# Shaping a nanobody against a BTB domain-containing protein

The target is a BTB domain-containing protein from Cellia: MCKGFHSLQRDGQMVDVTIAAGGKIFKAHKLVLSVCSPYFQKIFLEHPSQHPILFMTDVNSHHMAGLLDFMYSGQVNVKYEDLPNFLKVAEALQVKGLHGEVGSLPVRTRRR

The starting nanobody, numbered sequentially along its chain, is: EVQLVESGGGLVQPGGSLRLSCAASGRTSSIYITAWFRQAPGQEREFVAGISSSGDNTLYADSVRGRFTNSRDNSKNTLYLQMNSLRAEDTAVYYCAAKTKKLIVIIFDADSFQYWGQGTLVTVSS

A model of the two together, with the target as the first chain:
């Protein structure tokens, strides 16, 4: 993943999808989500919209932020007590490269 | 079966306010997400605002953010849309819609909602 995509996402630049999760709003790029998650890819292919608006069910804002960090940078720090739920959400969203390595806080996951 | 009935539409001047209601009946406990859509003449239905059944999660289209507030009264199975600072381009038939199938991702696209009200007309004109 090109390193500049994360800066664009954080700054809300060139974003083309809006995600509501846990009472917070996230902006992102459909292409990044589609490459990192076959689940998101299928949604965007089945619903071809220039600016789709998504609502995440049972995904808190901390988990959504962590998933975006992982998709854009290949790494995320997750508190030990949150790791099982974070990985359950990642699995449900078919996020590539999250293999469930257990660790203490902070936890790092590599995409390689 | 879920039934939705909108009310509160009418004629209002630019800059004015209006409050829409959506009363739900039937198997209302199966509702997971409710949303407001609107349709101007010659246009497709567009998303306006959505809210989860818990009321914890709300989402607004960019064109109405800051002007419209979505809320619900669970004791009355009623969804409200408070519309402030109304503009001529807000003129449309407003529809209440509901979704009962729980998915991890909900897309606010009209064809993904199962239940629809008949609509209430909002006209913003001087």
């Amino acid at each position: 993943m090109c390193k500049g995509f994360h800066s664009l996402q954080r700054d809300g630049q060139m974003v083309d999808v809006t995600i509501a999760a846990g009472g917070k709003i996230f902006k992102a790029h459909k292409l990044v989500l589609s490459v990192c998650s076959p689940y998101f890819q299928k949604i965007f292919l089945e619903h071809p919209s220039q600016h789709p608006i998504l609502f995440m069910t049972d995904v808190n804002s901390h988990h959504m932020a962590g998933l975006l960090d992982f998709m854009y940078s290949g790494q995320v720090n997750v508190k030990y007590e949150d790791l099982p739920n974070f990985l359950k959400v990642a699995e449900a969203l078919q996020v590539k490269g999250l293999h469930g390595e257990v660790g203490s806080l902070p936890v790092r996951t590599r995409r390689r | 079966e879920v039934q939705l009935v909108e009310s509160g539409g009418g004629l209002v001047q630019p800059g004015g306010s209006l409050r829409l209601s959506c009363a739900a009946s039937g198997r209302t406990s199966s509702i997971y997400i409710t949303a407001w859509f609107r349709q101007a003449p010659g246009q497709e239905r567009e998303f306006v605002a959505g809210i989860s059944s818990s009321g914890d999660n709300t989402l607004y289209a960019d064109s109405v953010r800051g002007r419209f507030t979505n809320s619900r009264d669970n004791s009355k199975n009623t969804l409200y849309l408070q519309m402030n600072s109304l503009r001529a381009e807000d003129t449309a038939v407003y529809y209440c819609a509901a979704k009962t199938k729980k998915l991890i991702v909900i897309i606010f696209d009209a064809d993904s909602f199962q239940y629809w009200g008949q609509g209430t007309l909002v006209t913003v004109s001087s």

Every structure and effect described here comes from computation rather than measurement.

## The CDR3 strand and nearby CDR1

Is the predicted effect of Leu103 to Ala and Ser112 to Ala on affinity positive, negative or null? Positive, and this mutant becomes the running best. Binder residue 103 bonds to target Thr57 through its backbone, which alanine does just as well. Ala112 grazes target His47, and the binder's Ile107 gains target Ile43, while its Ser52 and Asn57 lose contacts with target Phe55 and Gly23 respectively. These small shifts do not clearly explain the gain.

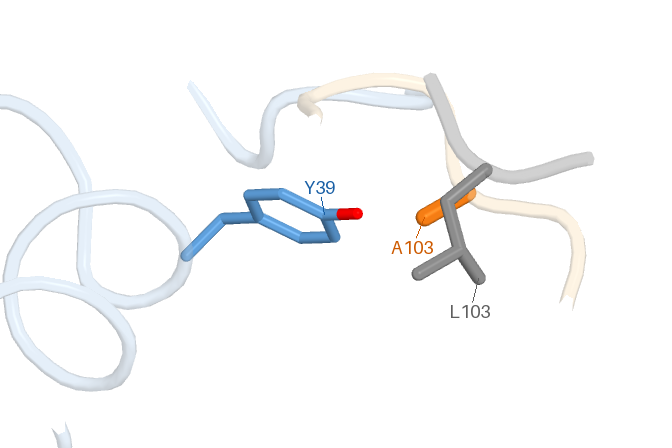
Leu103 to Ala near target Tyr39, with the old side chain gray, the new one orange and the target blue. The close-ups each come from a single predicted structure, whose polar contacts are dashed; a bond that most other predictions lack is treated as absent in the text.

Does predicted binding go up, down or stay flat with Tyr32 to Asp, Ile33 to Thr and Ile107 to Lys? Down, by a long way. Tyr32 lies against target Thr57 and hydrogen-bonds to it, whereas Asp32 hardly reaches it. Thr33 still meets target Phe55. Lys107 bonds to the target backbone at Ile43, Glu46 and His47, but brings a charge among the nonpolar Ile43, Pro52 and Leu54. Shedding water there may cost more than those bonds repay, though the replacements cannot be separated.

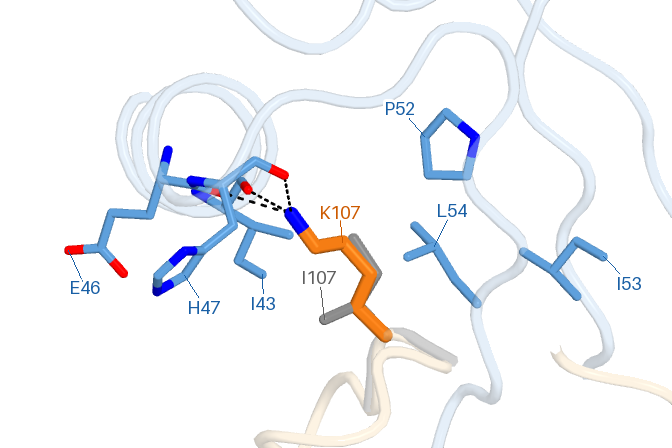
Ile107 to Lys among target Ile43, Glu46, His47, Pro52 and Leu54.

Do Ala103 to Ser, Val105 to Arg and Ile106 to Leu leave modelled binding better or worse than the running best? Far worse, with no reliable placement on the target. The binder's Val105 normally nestles among target Tyr39, Phe40, Ile43, Leu54 and Met56. A long, charged arginine seems a poor fit for that greasy pocket, making it the likeliest cause, although the other two replacements may contribute.

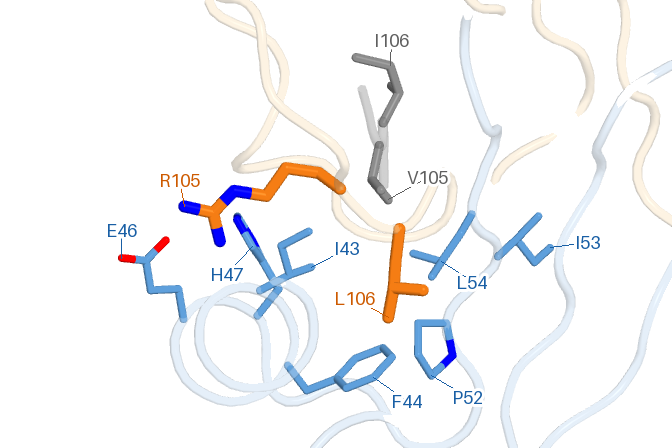
Val105 to Arg and Ile106 to Leu, laid onto the earlier design's pose near target Ile43, Phe44, His47 and Leu54.

Would a mutant with Tyr32 to His, Ile107 to Tyr and Asp109 to Asn bind more weakly or more strongly? Much more weakly, the prediction suggests, and its position is too uncertain to read contacts from. The binder's Asp109 only brushes target His47, so it has little to lose. Ile107, however, fits against target Ile43, His47, Pro52 and Leu54, where a tyrosine ring may be too bulky. Losing the bond from Tyr32 to target Thr57 could also matter.

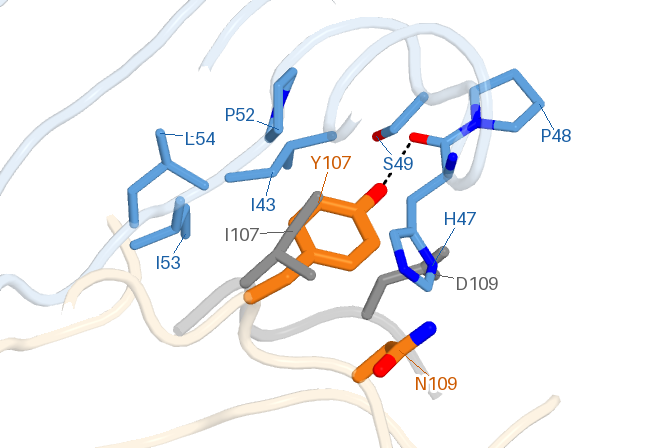
Ile107 to Tyr and Asp109 to Asn near target Ile43, His47, Ser49 and Leu54.

What is the computed effect on affinity of Tyr32 to Asn, Ile104 to Glu and Ile106 to Gly? Strongly negative, and no dependable complex emerges. The binder's Ile104 rests against target Tyr39, Val59 and Leu93, an unwelcoming setting for a carboxylate. Its Ile106 covers target Phe55 and pairs with that residue's backbone. Glycine removes the cover and probably loosens the strand, so either replacement could be damaging.

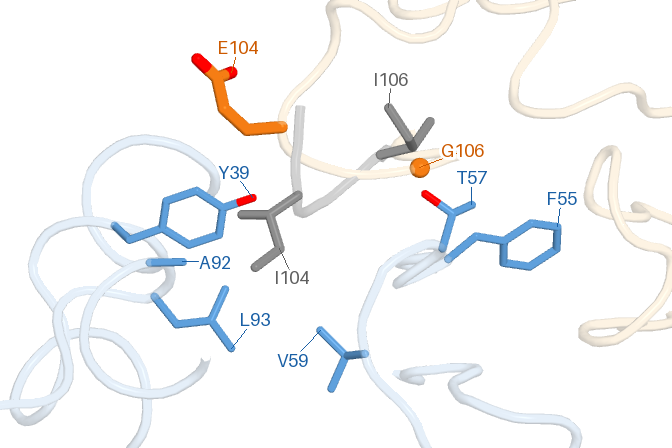
Ile104 to Glu and Ile106 to Gly beside target Tyr39, Phe55, Val59 and Leu93.

## The end of CDR3 and target His47

Up, down or flat: where does Asp111 to Ser take predicted binding? Up, so Ser111 joins the running best. The aspartate only skims target His47, while serine forms a hydrogen bond with it. A short, neutral hydroxyl plausibly suits this edge of the site, and here the gain belongs to a single replacement.

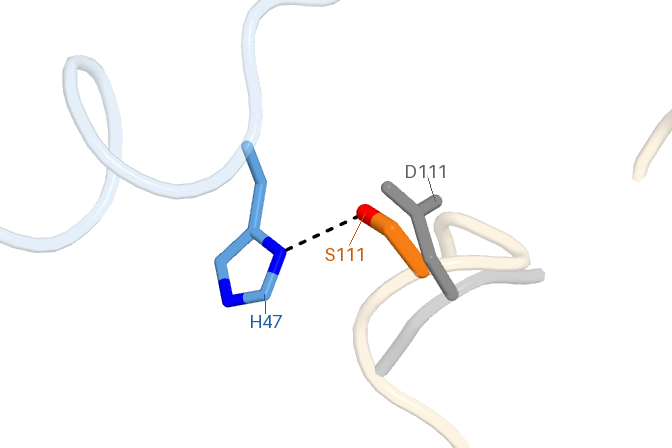
Asp111 to Ser beside target His47.

Is binding expected to be better or worse with Asp56 to Gly, Phe108 to Met and Asp109 to Ser? Better, and all three are carried forward. Met108 keeps the backbone bond to target Ile53 and the contact with target Phe55, and its flexible side chain now also leans on Ile53. Binder residue 56 has no lasting target contact in either form, and Ser109 remains marginal at target His47. The gain could reflect methionine's fit, the removal of negative charge, or both.

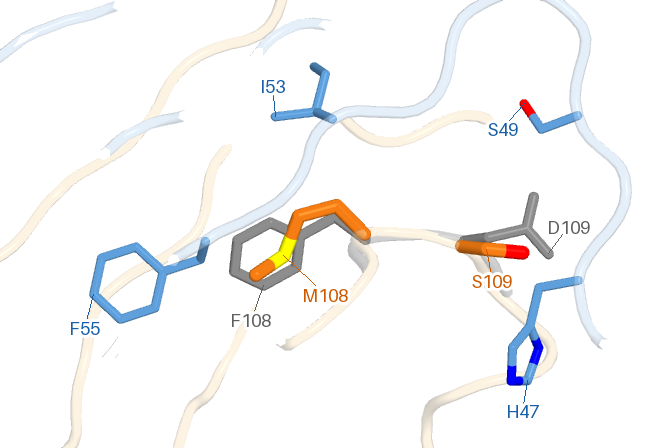
Phe108 to Met and Asp109 to Ser near target His47, Ser49, Ile53 and Phe55.

## CDR1 and the nonpolar side chains of CDR3

Would Tyr32 to Trp, Val105 to Phe and Ile107 to Thr weaken or strengthen predicted binding? Weaken it greatly, leaving no trustworthy bound arrangement. Phenylalanine is nonpolar, but may overfill the pocket that holds the binder's Val105, while Thr107 offers less nonpolar surface to target Leu54. Together with the Arg105 mutant, this hints that position 105 needs a small side chain, though neither replacement is tested alone.

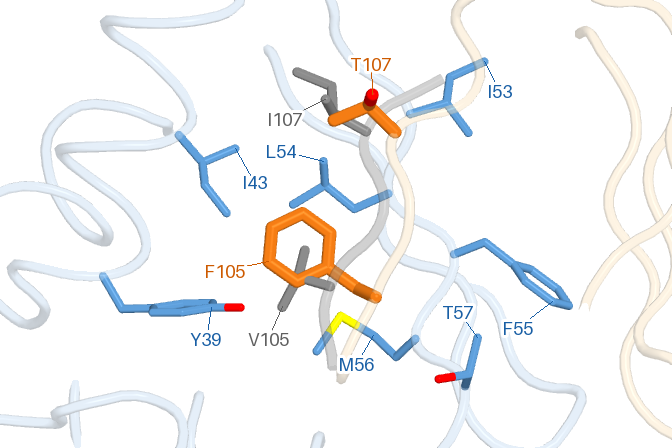
Val105 to Phe and Ile107 to Thr near target Tyr39, Ile43, Leu54 and Met56.

Do Tyr32 to Leu and Ile104 to Leu have a positive, negative or null effect on modelled affinity? Null, so the running best stands. Leu104 keeps the backbone bonds to target Thr57 and the contact with target Leu93, trading Tyr39 and Val59 for Ala92. Leu32 lets go of target Thr57 altogether. Tyr32 therefore looks dispensable, which points toward the accompanying replacements in the earlier mutants that changed it.

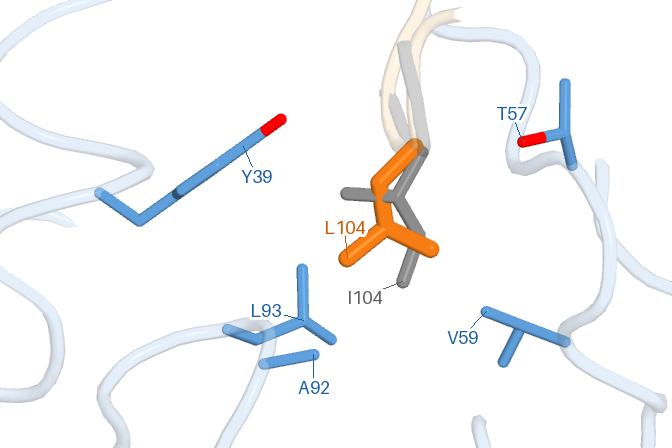
Ile104 to Leu among target Tyr39, Thr57, Val59, Ala92 and Leu93.

Which way does predicted binding move with Ile33 to Phe, Ser54 to Lys and Ile107 to Val? Up, making this the running best. Lys54 forms a salt bridge with target Asp58, where serine had no stable partner, and Phe33 takes over the contact with target Phe55. Val107 retains target His47 and Leu54 but gives up Ile43 and Pro52. The binder's Tyr32 also leaves target Thr57, and its Val105 loses target Phe40. The charge pair and aromatic contact may outweigh these losses, but neither is isolated.

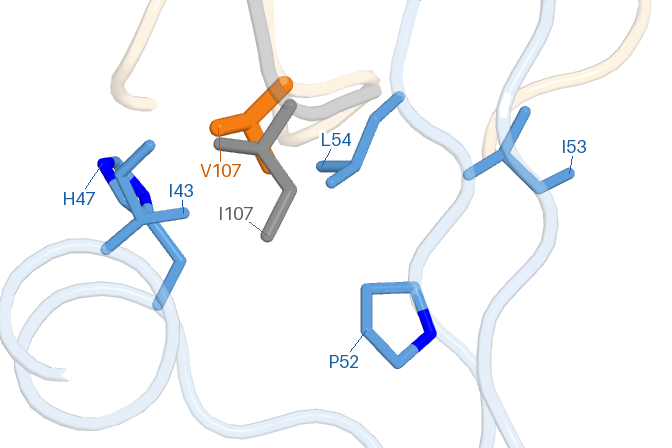
Ile107 to Val near target Ile43, His47, Pro52 and Leu54.

## CDR2 and the surroundings of target Phe55

Does Leu59 to Phe leave computed binding better or worse? Worse, and the leucine stays. Phe59 keeps leucine's contacts with target Ala20, Ile53 and Phe55 and adds Ile25. The binder's Tyr32 returns to target Thr57, but the bridge from its Lys54 to target Asp58 disappears. The larger ring may nudge CDR2 out of place, so touching more of the target need not help.

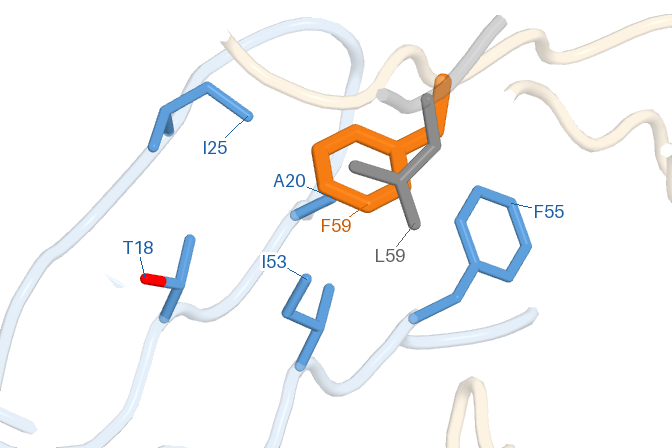
Leu59 to Phe against target Ala20, Ile25, Ile53 and Phe55.

Would a mutant with Leu59 to Asn, Ile106 to Leu and Ser109 to Asp be predicted to bind more weakly or more strongly? Much more weakly. Polar Asn59 keeps target Ala20 but abandons Ile53 and Phe55. Leu106 preserves isoleucine's contacts, Asp109 loosens the touch on target His47, and the binder's Tyr32 regains target Thr57. Lost nonpolar cover at position 59 is the most visible explanation, although Leu106 now appears in two much weaker mutants and cannot be cleared.

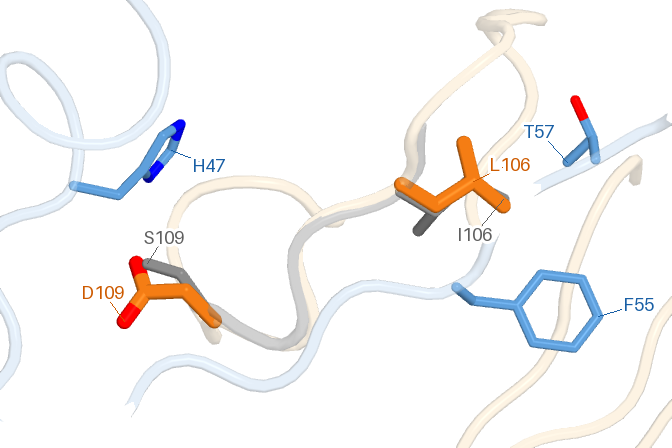
Ile106 to Leu and Ser109 to Asp near target His47, Phe55 and Thr57.

Is the expected effect of Asn57 to Asp and Ser111 to Phe positive, negative or null? Null, and neither is kept. The binder's Asp57 lies against target Phe55 just as asparagine does. Phe111 gives up the hydrogen bond to target His47 and only glances off it. That bond seems less important in this design than the earlier serine gain would suggest.

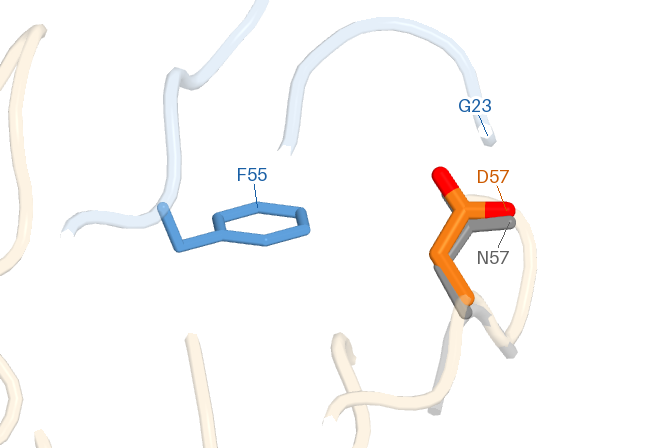
Asn57 to Asp near target Gly23 and Phe55.

Up, down or flat: how do Phe33 to Leu and Ser52 to Arg affect modelled binding? Down. Leu33 scarcely reaches target Phe55, which the phenylalanine ring contacts well. Arg52 still meets Phe55 and forms a salt bridge with target Asp58, but the binder's Lys54 loses its own, so one bridge merely replaces another. The binder's Val105 regains target Phe40, which apparently does not make up for the thinner cover on Phe55.

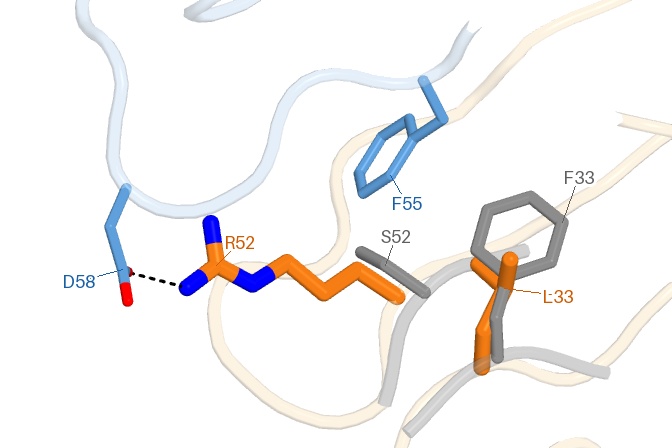
Ser52 to Arg and Phe33 to Leu beside target Phe55 and Asp58.

## The rim of the interface and the strand beside it

Is predicted binding better or worse after Ser109 to Thr and Ser111 to Asp? Neither; it looks about equal, and the serines stay. Both replacements leave only faint contact with target His47, and the hydrogen bond from position 111 is gone. Since this undoes a replacement that helped earlier, its value probably depends on the surrounding sequence.

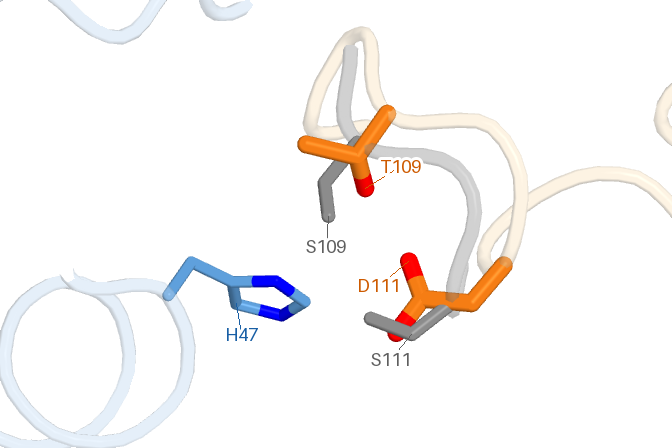
Ser109 to Thr and Ser111 to Asp beside target His47.

Would Ser52 to Tyr weaken or strengthen the computed binding? Probably neither, so the running best is unchanged. Tyr52 keeps target Phe55 and extends to Thr57. The binder's Tyr32 and Val107 pick up target Thr57 and Ile43 respectively, while its Leu59 slips off target Ala20. There appears to be room for a ring here, but no net reward.

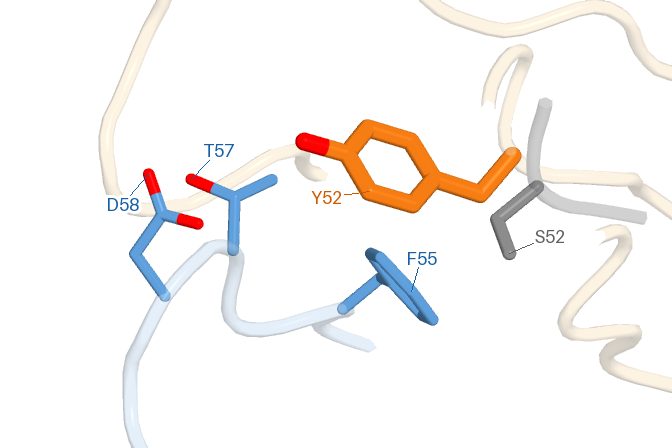
Ser52 to Tyr near target Phe55, Thr57 and Asp58.

What is the predicted effect on affinity of Ile104 to Leu, Ile106 to Tyr and Ser111 to Asn? Essentially none, and they are not adopted. Leu104 swaps target Val59 for Ala92, and Tyr106 still covers target Phe55 and Thr57, with both keeping their backbone bonds. Asn111 drifts from target His47, and the binder's Leu59 loses target Ala20. Positions 104 and 106 seem to accept some variety while the strand stays paired.

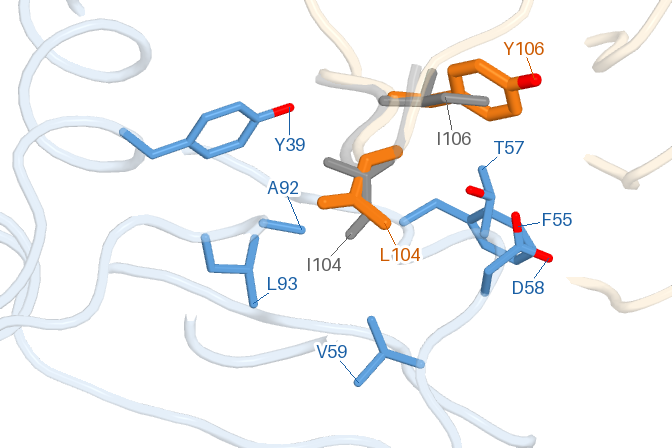
Ile104 to Leu and Ile106 to Tyr near target Tyr39, Phe55, Thr57, Ala92 and Leu93.

## The whole interface

The best design overall is the mutant that introduces Phe33, Lys54 and Val107, and it also carries Gly56, Ala103, Met108, Ser109, Ser111 and Ala112. It is predicted to bind far better than the starting nanobody, with a confidently modelled interface.

Its sequence is: EVQLVESGGGLVQPGGSLRLSCAASGRTSSIYFTAWFRQAPGQEREFVAGISSKGGNTLYADSVRGRFTNSRDNSKNTLYLQMNSLRAEDTAVYYCAAKTKKAIVIVMSASAFQYWGQGTLVTVSS

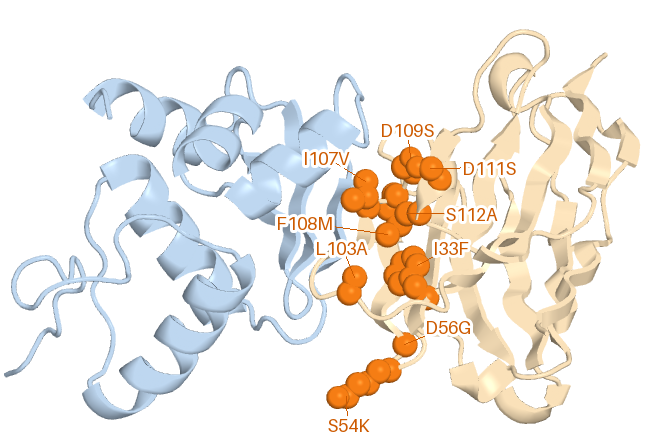
The final complex, with the target pale blue, the binder pale orange and side chains that differ from the start as orange spheres.

The predictions favor a CDR3 strand whose residues 104, 106 and 108 pair with the target backbone at Thr57, Phe55 and Ile53. Along it, they favor isoleucine or leucine at 104 beside target Leu93, valine at 105 in the pocket of target Tyr39, Ile43, Leu54 and Met56, and valine or isoleucine at 107 against target Leu54. Isoleucine or tyrosine serves at 106, and methionine suits 108.

Around that strand, the favored binder covers target Phe55 and Ile53 with Phe33, Leu59 and framework Phe47. Its charges sit at the edge, where Lys54 meets target Asp58 and framework Asp62 meets target Lys27. Serines suit positions 109 and 111 near target His47, although this rim is forgiving, as is position 32.

The predictions disfavor charge at 104, 105 or 107, rings at 105 or 107, glycine at 106, and either a ring or a polar side chain at 59. Only the ring at 59 is tested alone, so the other warnings are inferences from combined replacements.